The target was a carboxypeptidase regulatory-like domain-containing protein from Hymenobacter.

Target sequence: MLVIGGLLTACNNEKEVPAPTLATLTGQVSVVDELAQPTMAAGVIVTVGSGAQQRTTTTDATGAYRLADLPAARYTLVFTRPDVGTLYAPVELSEQQRSATRNVELGQMSSTRVNSLTFQGISMVGSMQVVEIMRDATCNAQKYPDGYFVDTYFGDTPTVSSSNYKIRFGGGANVNPARSAFSISSLRAAGFASGTTVYAISYGAAKRDIRYEAAVPANAPNGVTSNLNATPSNVVSFTMP

Starting minibinder: MEIEVLSVRISERNDDYITFQAKLDTDDGELYLNAMVPADSAKGEYVFDADIDDYRFLVYKDEDGDWDADLEELDD

Modelled complex:
């Protein structure tokens, strides 16, 4: 009804609402392989919005993409390709913009696999108290002749993951299995209280982590690494001393 | 315990903390030690130190900006 003038105490003109400003979002995607070397950037799907308003496009041979006719809003772009870690990137389009650019770097997922973690105990390295966790991993020896990379995540729930943790440690080894040790004082500083159960999980990592901001920062206070091997280790747990 | 630092690297730096990994040669074999310091405590050349028996284990940024590690004998 009231599209046509209803009661005239300002109602309708519904006011001349200006047409929403629509912008074109463009950007350049680059992709690195698990050794951090440039590789093909074509065929990345770029998604914006949700539900009936979702829009998608695909990067061309140079990694370029374009999304037209976007109203002013804050968006989260999602970049996907089967071999690449999914990455989320915020972009804000103000009412003043006719165009915006959002460039990202993506990473192919690591082929390194952490097969298992085994809790070994709480011990001392000199005067430093540590938790020892043995790691068994498999890597491509031709790609990693001097050692492989992993990321290890600690949390206060058995559902710990690369997107649900209190602290993470990067690392690696050139032997397998590898004895890894984590400073108890470091875990305490990260908020693990004595007497509580701590949970750890590990993922094979690429030579360089490609990271993005978490949608729920409290769950991943230092972001999310997109290019990990998709298959994590088992979860191990121990009582915080 | 006798401990030799074989190598060290910074594994992560962010607004909240810095983590590092040191490869140690210990009496029981090689060990990969992981530790963290809060970012606001990492100033100048030193990022982390800890006492290991009669030695101090240090991780620091040298004058050239390169990361390094050392074991220093503690005085009595």
């Amino acid at each position: 009804m009231l599209v046509i003038g209803g009661l005239l105490t300002a109602c309708n003109n519904e006011k001349e609402v200006p047409a929403p400003t629509l912008a074109t979002l463009t950007g350049q995607v680059s992709v690195v392989d698990e050794l951090a070397q440039p590789t093909m950037a074509a065929g990345v799907i770029v998604t914006v919005g949700s539900g009936a308003q979702q829009r998608t496009t695909t990067t061309d041979a140079t990694g370029a993409y374009r999304l037209a006719d976007l109203p002013a809003a804050r968006y989260t772009l999602v970049f996907t390709r089967p071999d690449v870690g999914t990455l989320y990137a915020p972009v804000e389009l103000s009412e003043q913009q006719r165009s915006a650019t959002r460039n990202v770097e993506l990473g192919q997922m690591s082929s390194t696999r952490v097969n298992s973690l085994t809790f070994q105990g709480i011990s001392m390295v000199g005067s430093m108290q540590v938790v020892e966790i043995m790691r068994d991993a498999t890597c491509n020896a031709q790609k990693y002749p001097d050692g492989y990379f992993v990321d290890t995540y600690f949390g206060d729930t058995p559902t710990v993951s690369s997107s649900n943790y209190k602290i993470r440690f990067g690392g690696g080894a050139n032997v397998n299995p590898a004895r890894s040790a984590f400073s108890i004082s470091s875990l305490r500083a990260a908020g693990f209280a004595s007497g509580t159960t701590v949970y750890a999980i590990s993922y094979g990592a690429a030579k360089r982590d490609i990271r993005y901001e978490a949608a729920v920062p409290a769950n991943a206070p230092n972001g999310v690494t997109s290019n990990l091997n998709a298959t994590p280790s088992n979860v191990v747990s121990f009582t915080m001393p | 315990m006798e401990i030799e630092v074989l190598s060290v690297r910074i594994s992560e730096r962010n607004d909240d903390y810095i983590t590092f990994q040191a490869k140690l040669d210990t009496d029981d074999g090689e060990l990969y030690l992981n530790a963290m310091v809060p970012a606001d405590s990492a100033k100048g050349e030193y990022v982390f130190d800890a006492d290991i028996d009669d030695y101090r284990f240090l991780v620091y940024k040298d004058e050239d900006g390169d990361w390094d590690a050392d074991l220093e004998e503690l005085d009595d």

Every structure and binding outcome here was predicted by a model rather than measured.

For N34D with I52S, the model expected binding to hold. On binder strand 3, D34 lost a hydrogen bond to target A181 but kept the backbone pairing and its packing against target F169 and F182. Strand 4 let go of target G126, S127 and M128, apparently at little cost. The starting design remained the running best.

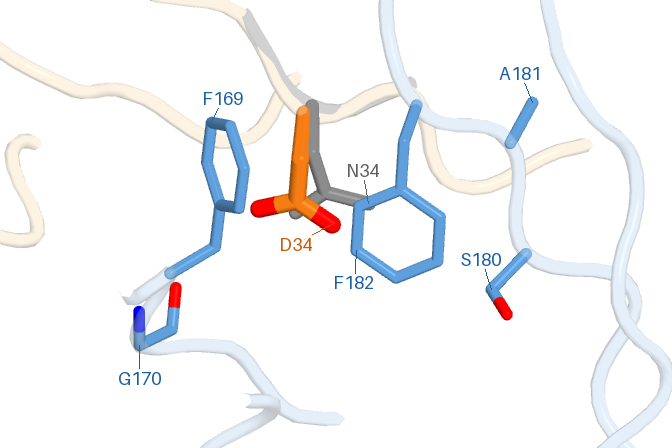
N34D near target F169, A181 and F182, with the old side chain gray, the new one orange and target residues blue. These views use one predicted model apiece and draw its polar contacts as dashes; only those that persist from model to model count as bonds in the text.

D28I with A35V was flagged for a possible large affinity loss. Binder loop residue 28 traded its backbone hydrogen bond to target R179 for packing against target V125, while V35 found no stable partner. The binder shifted, perhaps because valine fitted poorly beside the paired strands.

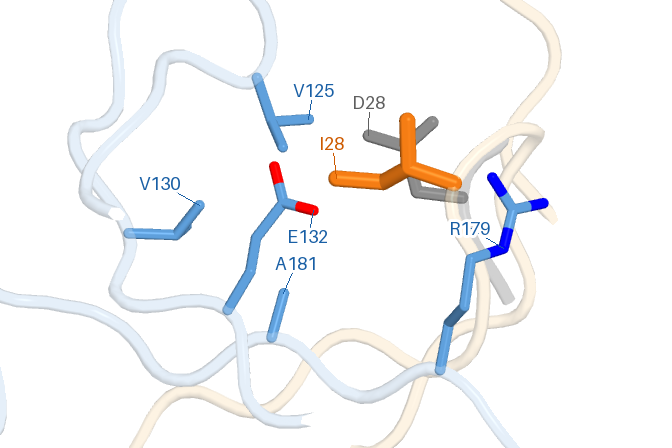
D28I near target V125 and R179, with the old binder laid onto the new pose.

Should the binder carry S11T and E12D, its affinity was predicted to rise. On strand 1, T11 still rested against target G170. The shorter D12 kept the salt bridge to target R168, added one to target R211 and hydrogen-bonded to target N222, suggesting a better-placed charge. Both edits were carried forward.

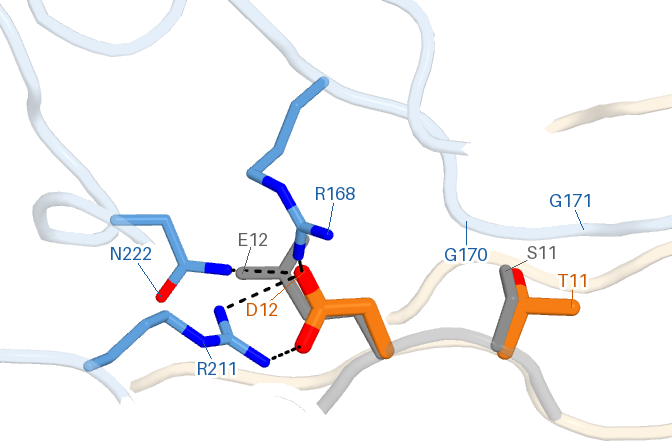
E12D and S11T near target R168, G170, R211 and N222.

Q21E with L31Y probably made no difference to modelled binding. E21, on strand 2, preserved glutamine's contacts. On strand 3, Y31 added hydrogen bonds to target E132 and R179 but stopped packing on target A181, and binder G29 lost its bond to target R179. These changes may have cancelled out, and neither edit was kept.

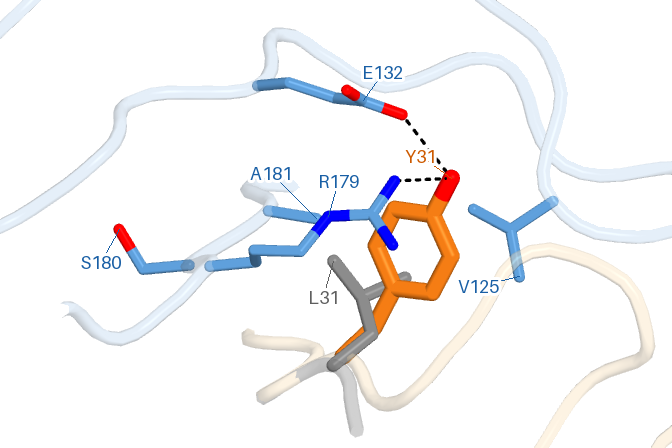
L31Y near target V125, E132 and R179.

Set against the running best, the Y32L and D49S variant was indistinguishable in predicted binding, and was dropped. Leucine gave up tyrosine's packing on target A173, V175 and A178 and its hydrogen bonds to target N174. Backbone pairing with target R179 and A181 survived, so it may have mattered more than the ring. Binder residue 49 had no lasting contact either way.

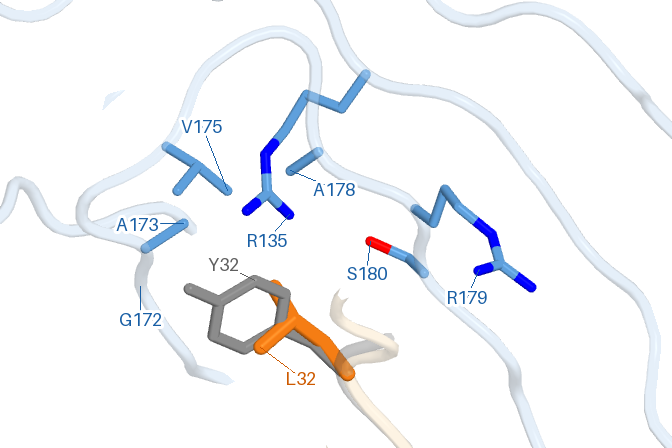
Y32L near target A173, V175 and A178.

The modelled interaction of the M1L and L31M variant kept the strength of the running best, without replacing it. M31 covered target V125, E132, R179 and A181 as leucine had, a like-for-like hydrophobic swap. The binder's first residue had little contact to lose.

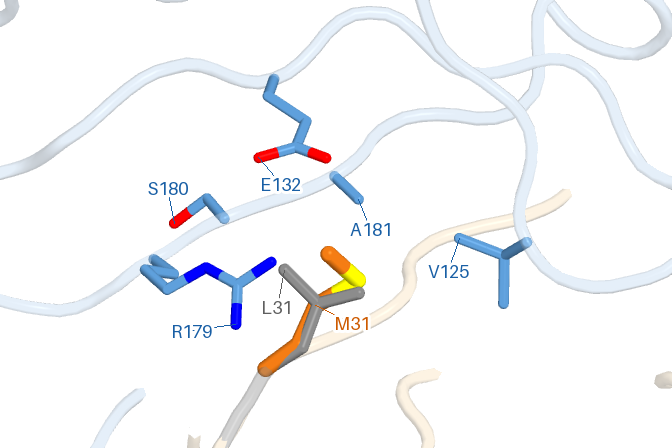
L31M near target V125, E132, R179 and A181.

For N14E, E30K, A35G and M36A together, the model expected binding to rise. The binder's loop residue E14 formed salt bridges with target R168 and R211, which neutral asparagine could not. A36 shed methionine's packing but kept the backbone bond to target S186, while K30 and G35 only grazed the target. The added charge pairing was a plausible cause, though never isolated. All four edits were kept.

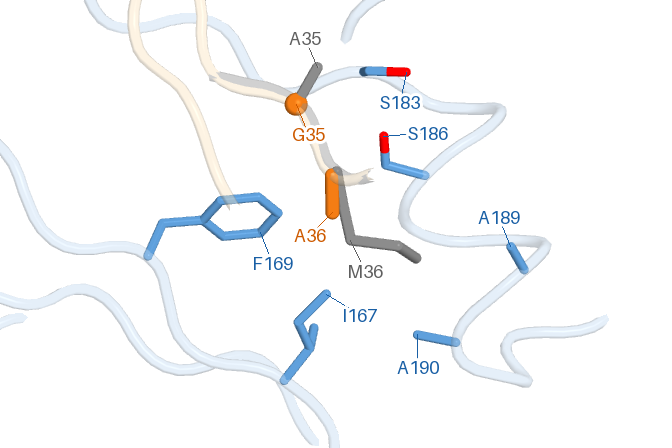
M36A and A35G near target I167, F169, S186 and A189.

I3V, G29Q, L31I and F48D drew a flag for possible affinity loss. I31 retained only target R179 from leucine's hydrophobic and charged neighbours, and D48 lost phenylalanine's packing on target V125. Binder residues 26, 28 and 29 all stopped hydrogen-bonding to target R179, while V3 stayed peripheral. Either the thinner packing or the loosened loop could have been responsible.

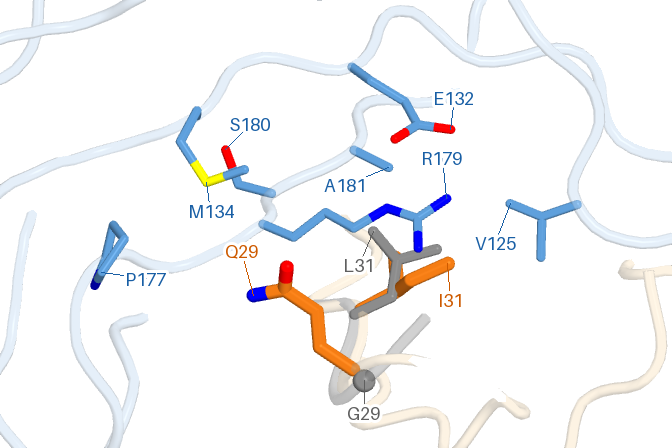
L31I and G29Q near target V125, E132, R179 and A181.

With N34E and G35V in the binder, affinity was predicted to fall. E34 lost asparagine's extra hydrogen bond to target A181, but so had D34, without evident harm. V35 gained packing on target M128 and S183, while binder L31 lost target V125. Added bulk at either edited position may have strained the fit.

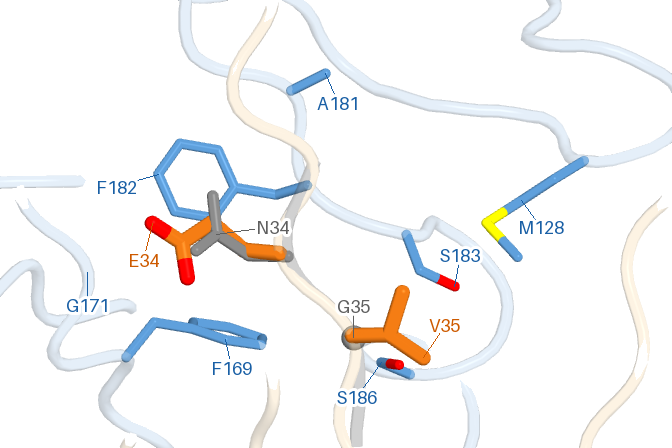
N34E and G35V near target M128, F169, F182 and S183.

D28Q with N34I probably impaired binding, according to the model. Q28 kept its backbone bond to target R179, although binder T26 lost its own bond to that arginine. I34 retained the same contacts as the tolerated D34, so the contacts did not clearly explain the decline.

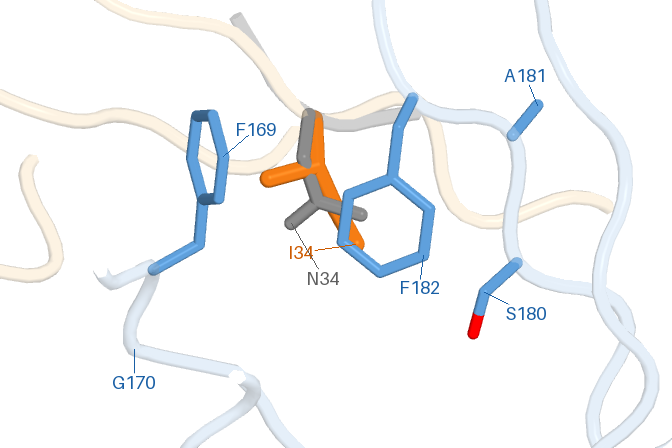
N34I near target F169, A181 and F182.

Compared with the running best, the D12E, Y17E, Y32N and F48Y variant had inferior predicted binding. E12 kept its salt bridge to target R168 but lost the hydrogen bond to target G170. On strand 2, E17 lost tyrosine's bonds to target R168 and N222. N32 kept only backbone pairing, and residue 48 moved from target V125 to M128. Since losing the ring at 32 had been tolerated, binder positions 12 and 17 were reasonable suspects.

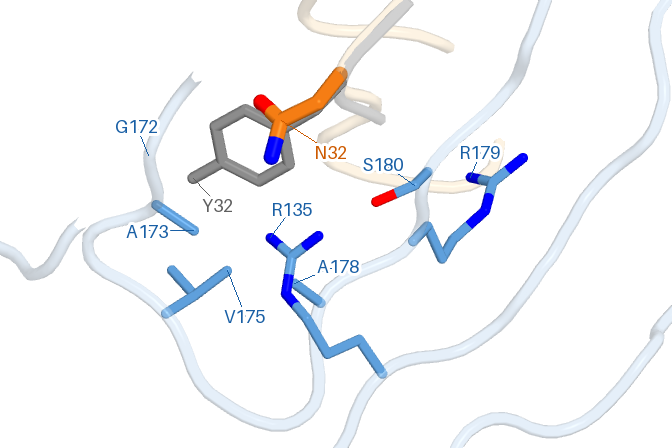
Y32N near target A173, V175 and A178.

The computed interaction of the Y17E, T26A, Y32K and G35L variant lost a great deal of strength. Previously, binder Y17, T26 and Y32 had hydrogen-bonded to target N222, R179 and N174, respectively. The variant could not be placed reliably, leaving its contacts unknown. Crowding by leucine at 35 was one possibility.

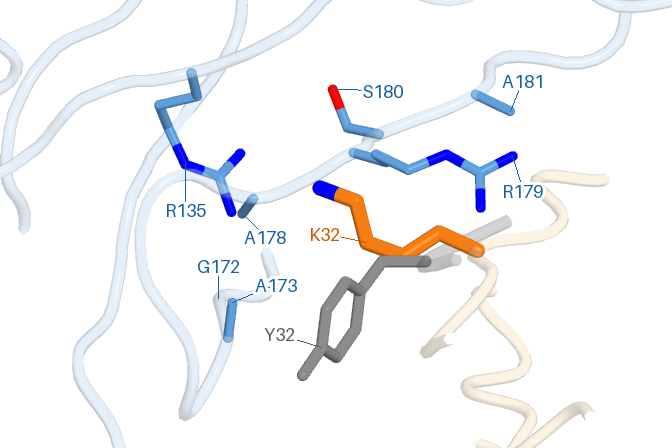
Y32K near target R135, A173 and R179, with the variant laid onto the earlier design's pose.

For L24F with G35A, the model expected binding to fall. F24, on strand 2, made no lasting target contact, and A35 brushed target F169, S183 and S186 as glycine had. Contacts were even gained elsewhere, so they left the result unexplained.

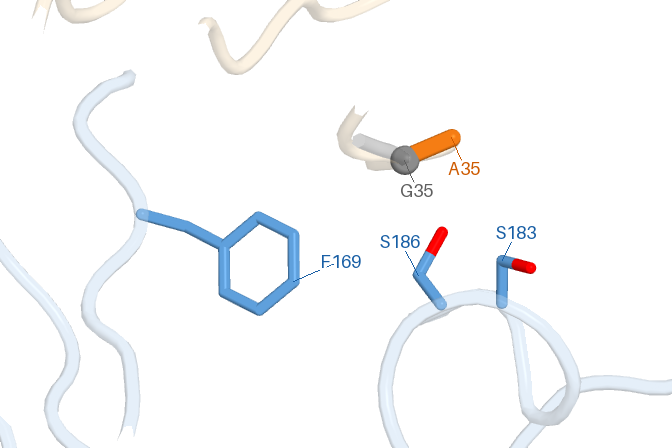
G35A near target F169, S183 and S186.

D12I with D49S was flagged for a possible affinity loss. Nonpolar I12 could make neither aspartate's salt bridge to target R168 nor its hydrogen bond to target G170, and binder E14 lost its salt bridges too. New bridges from binder R13 to target D151 and D209 apparently did not compensate. Residue 49 again lacked stable contacts, pointing to D12I as the likelier cause.

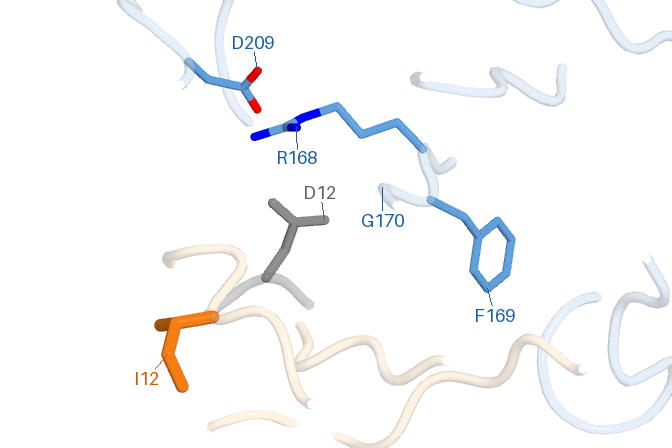
D12I near target R168, G170 and D209.

Should the binder carry D16E and D51E, its affinity was expected to rise. Both edits lengthened an acidic side chain at the interface's edge. Loop residue E16 lost a hydrogen bond to target N222, and E51 on strand 4 merely skimmed target S127. Binder I52 replaced L31 against target V125. These contacts offered no clear reason for the gain. Both edits were carried forward.

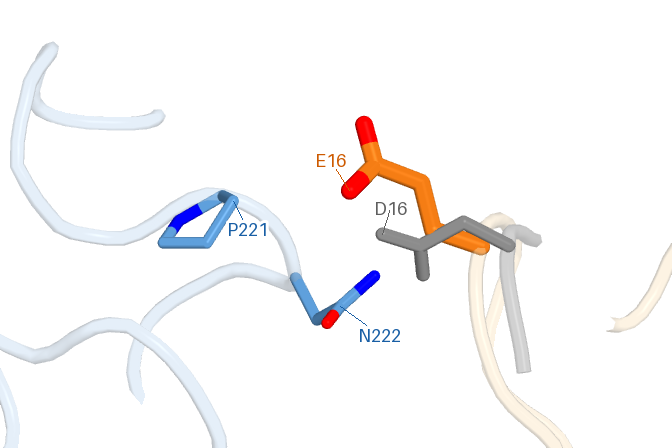
D16E near target P221 and N222.

E14D, Y32W, L33E and E51K together probably impaired modelled binding severely, and no reliable pose emerged. L33 had packed against target M128 and A181, a nonpolar patch ill-suited to a carboxylate. Shortening E14 might also have disturbed its salt bridges, and neither the bulkier W32 nor the reversed charge at 51 could be excluded.

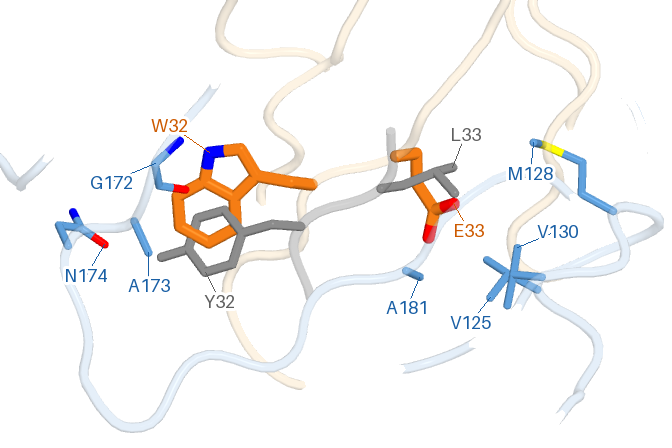
Y32W and L33E near target M128, N174 and A181, with the variant laid onto the earlier design's pose.

The overall best design carried S11T, E12D, N14E, D16E, E30K, A35G, M36A and D51E. It was predicted to bind far better than the start, with a confidently modelled interface.

Final minibinder: MEIEVLSVRITDREDEYITFQAKLDTDDGKLYLNGAVPADSAKGEYVFDAEIDDYRFLVYKDEDGDWDADLEELDD

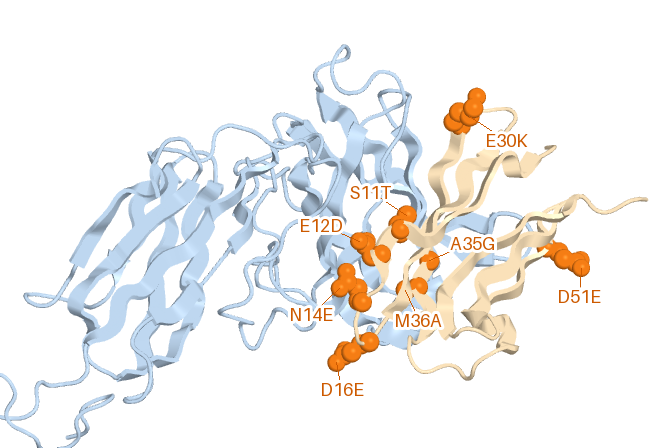
The final complex, with the target pale blue, the binder pale orange and side chains that differ from the start as orange spheres.

The predictions favored a binder whose strand 3 paired, through the backbone of positions 32 and 34, with target R179, A181 and S183. Around that pairing, they favored leucine at 33 against target M128, glycine at 35, and a loop at 26 to 29 hydrogen-bonded to target R179. Binder position 31 accepted leucine, methionine or tyrosine, 32 tyrosine or leucine, and 34 asparagine or aspartate. They also favored acids facing target R168 and R211, with aspartate at 12 and glutamate at 14.

The changes to avoid, each seen only alongside other edits, were a hydrophobic residue at binder position 12, acids at 17, 33 or 48, isoleucine at 31 or 34, glutamate at 34, and bulk at 35.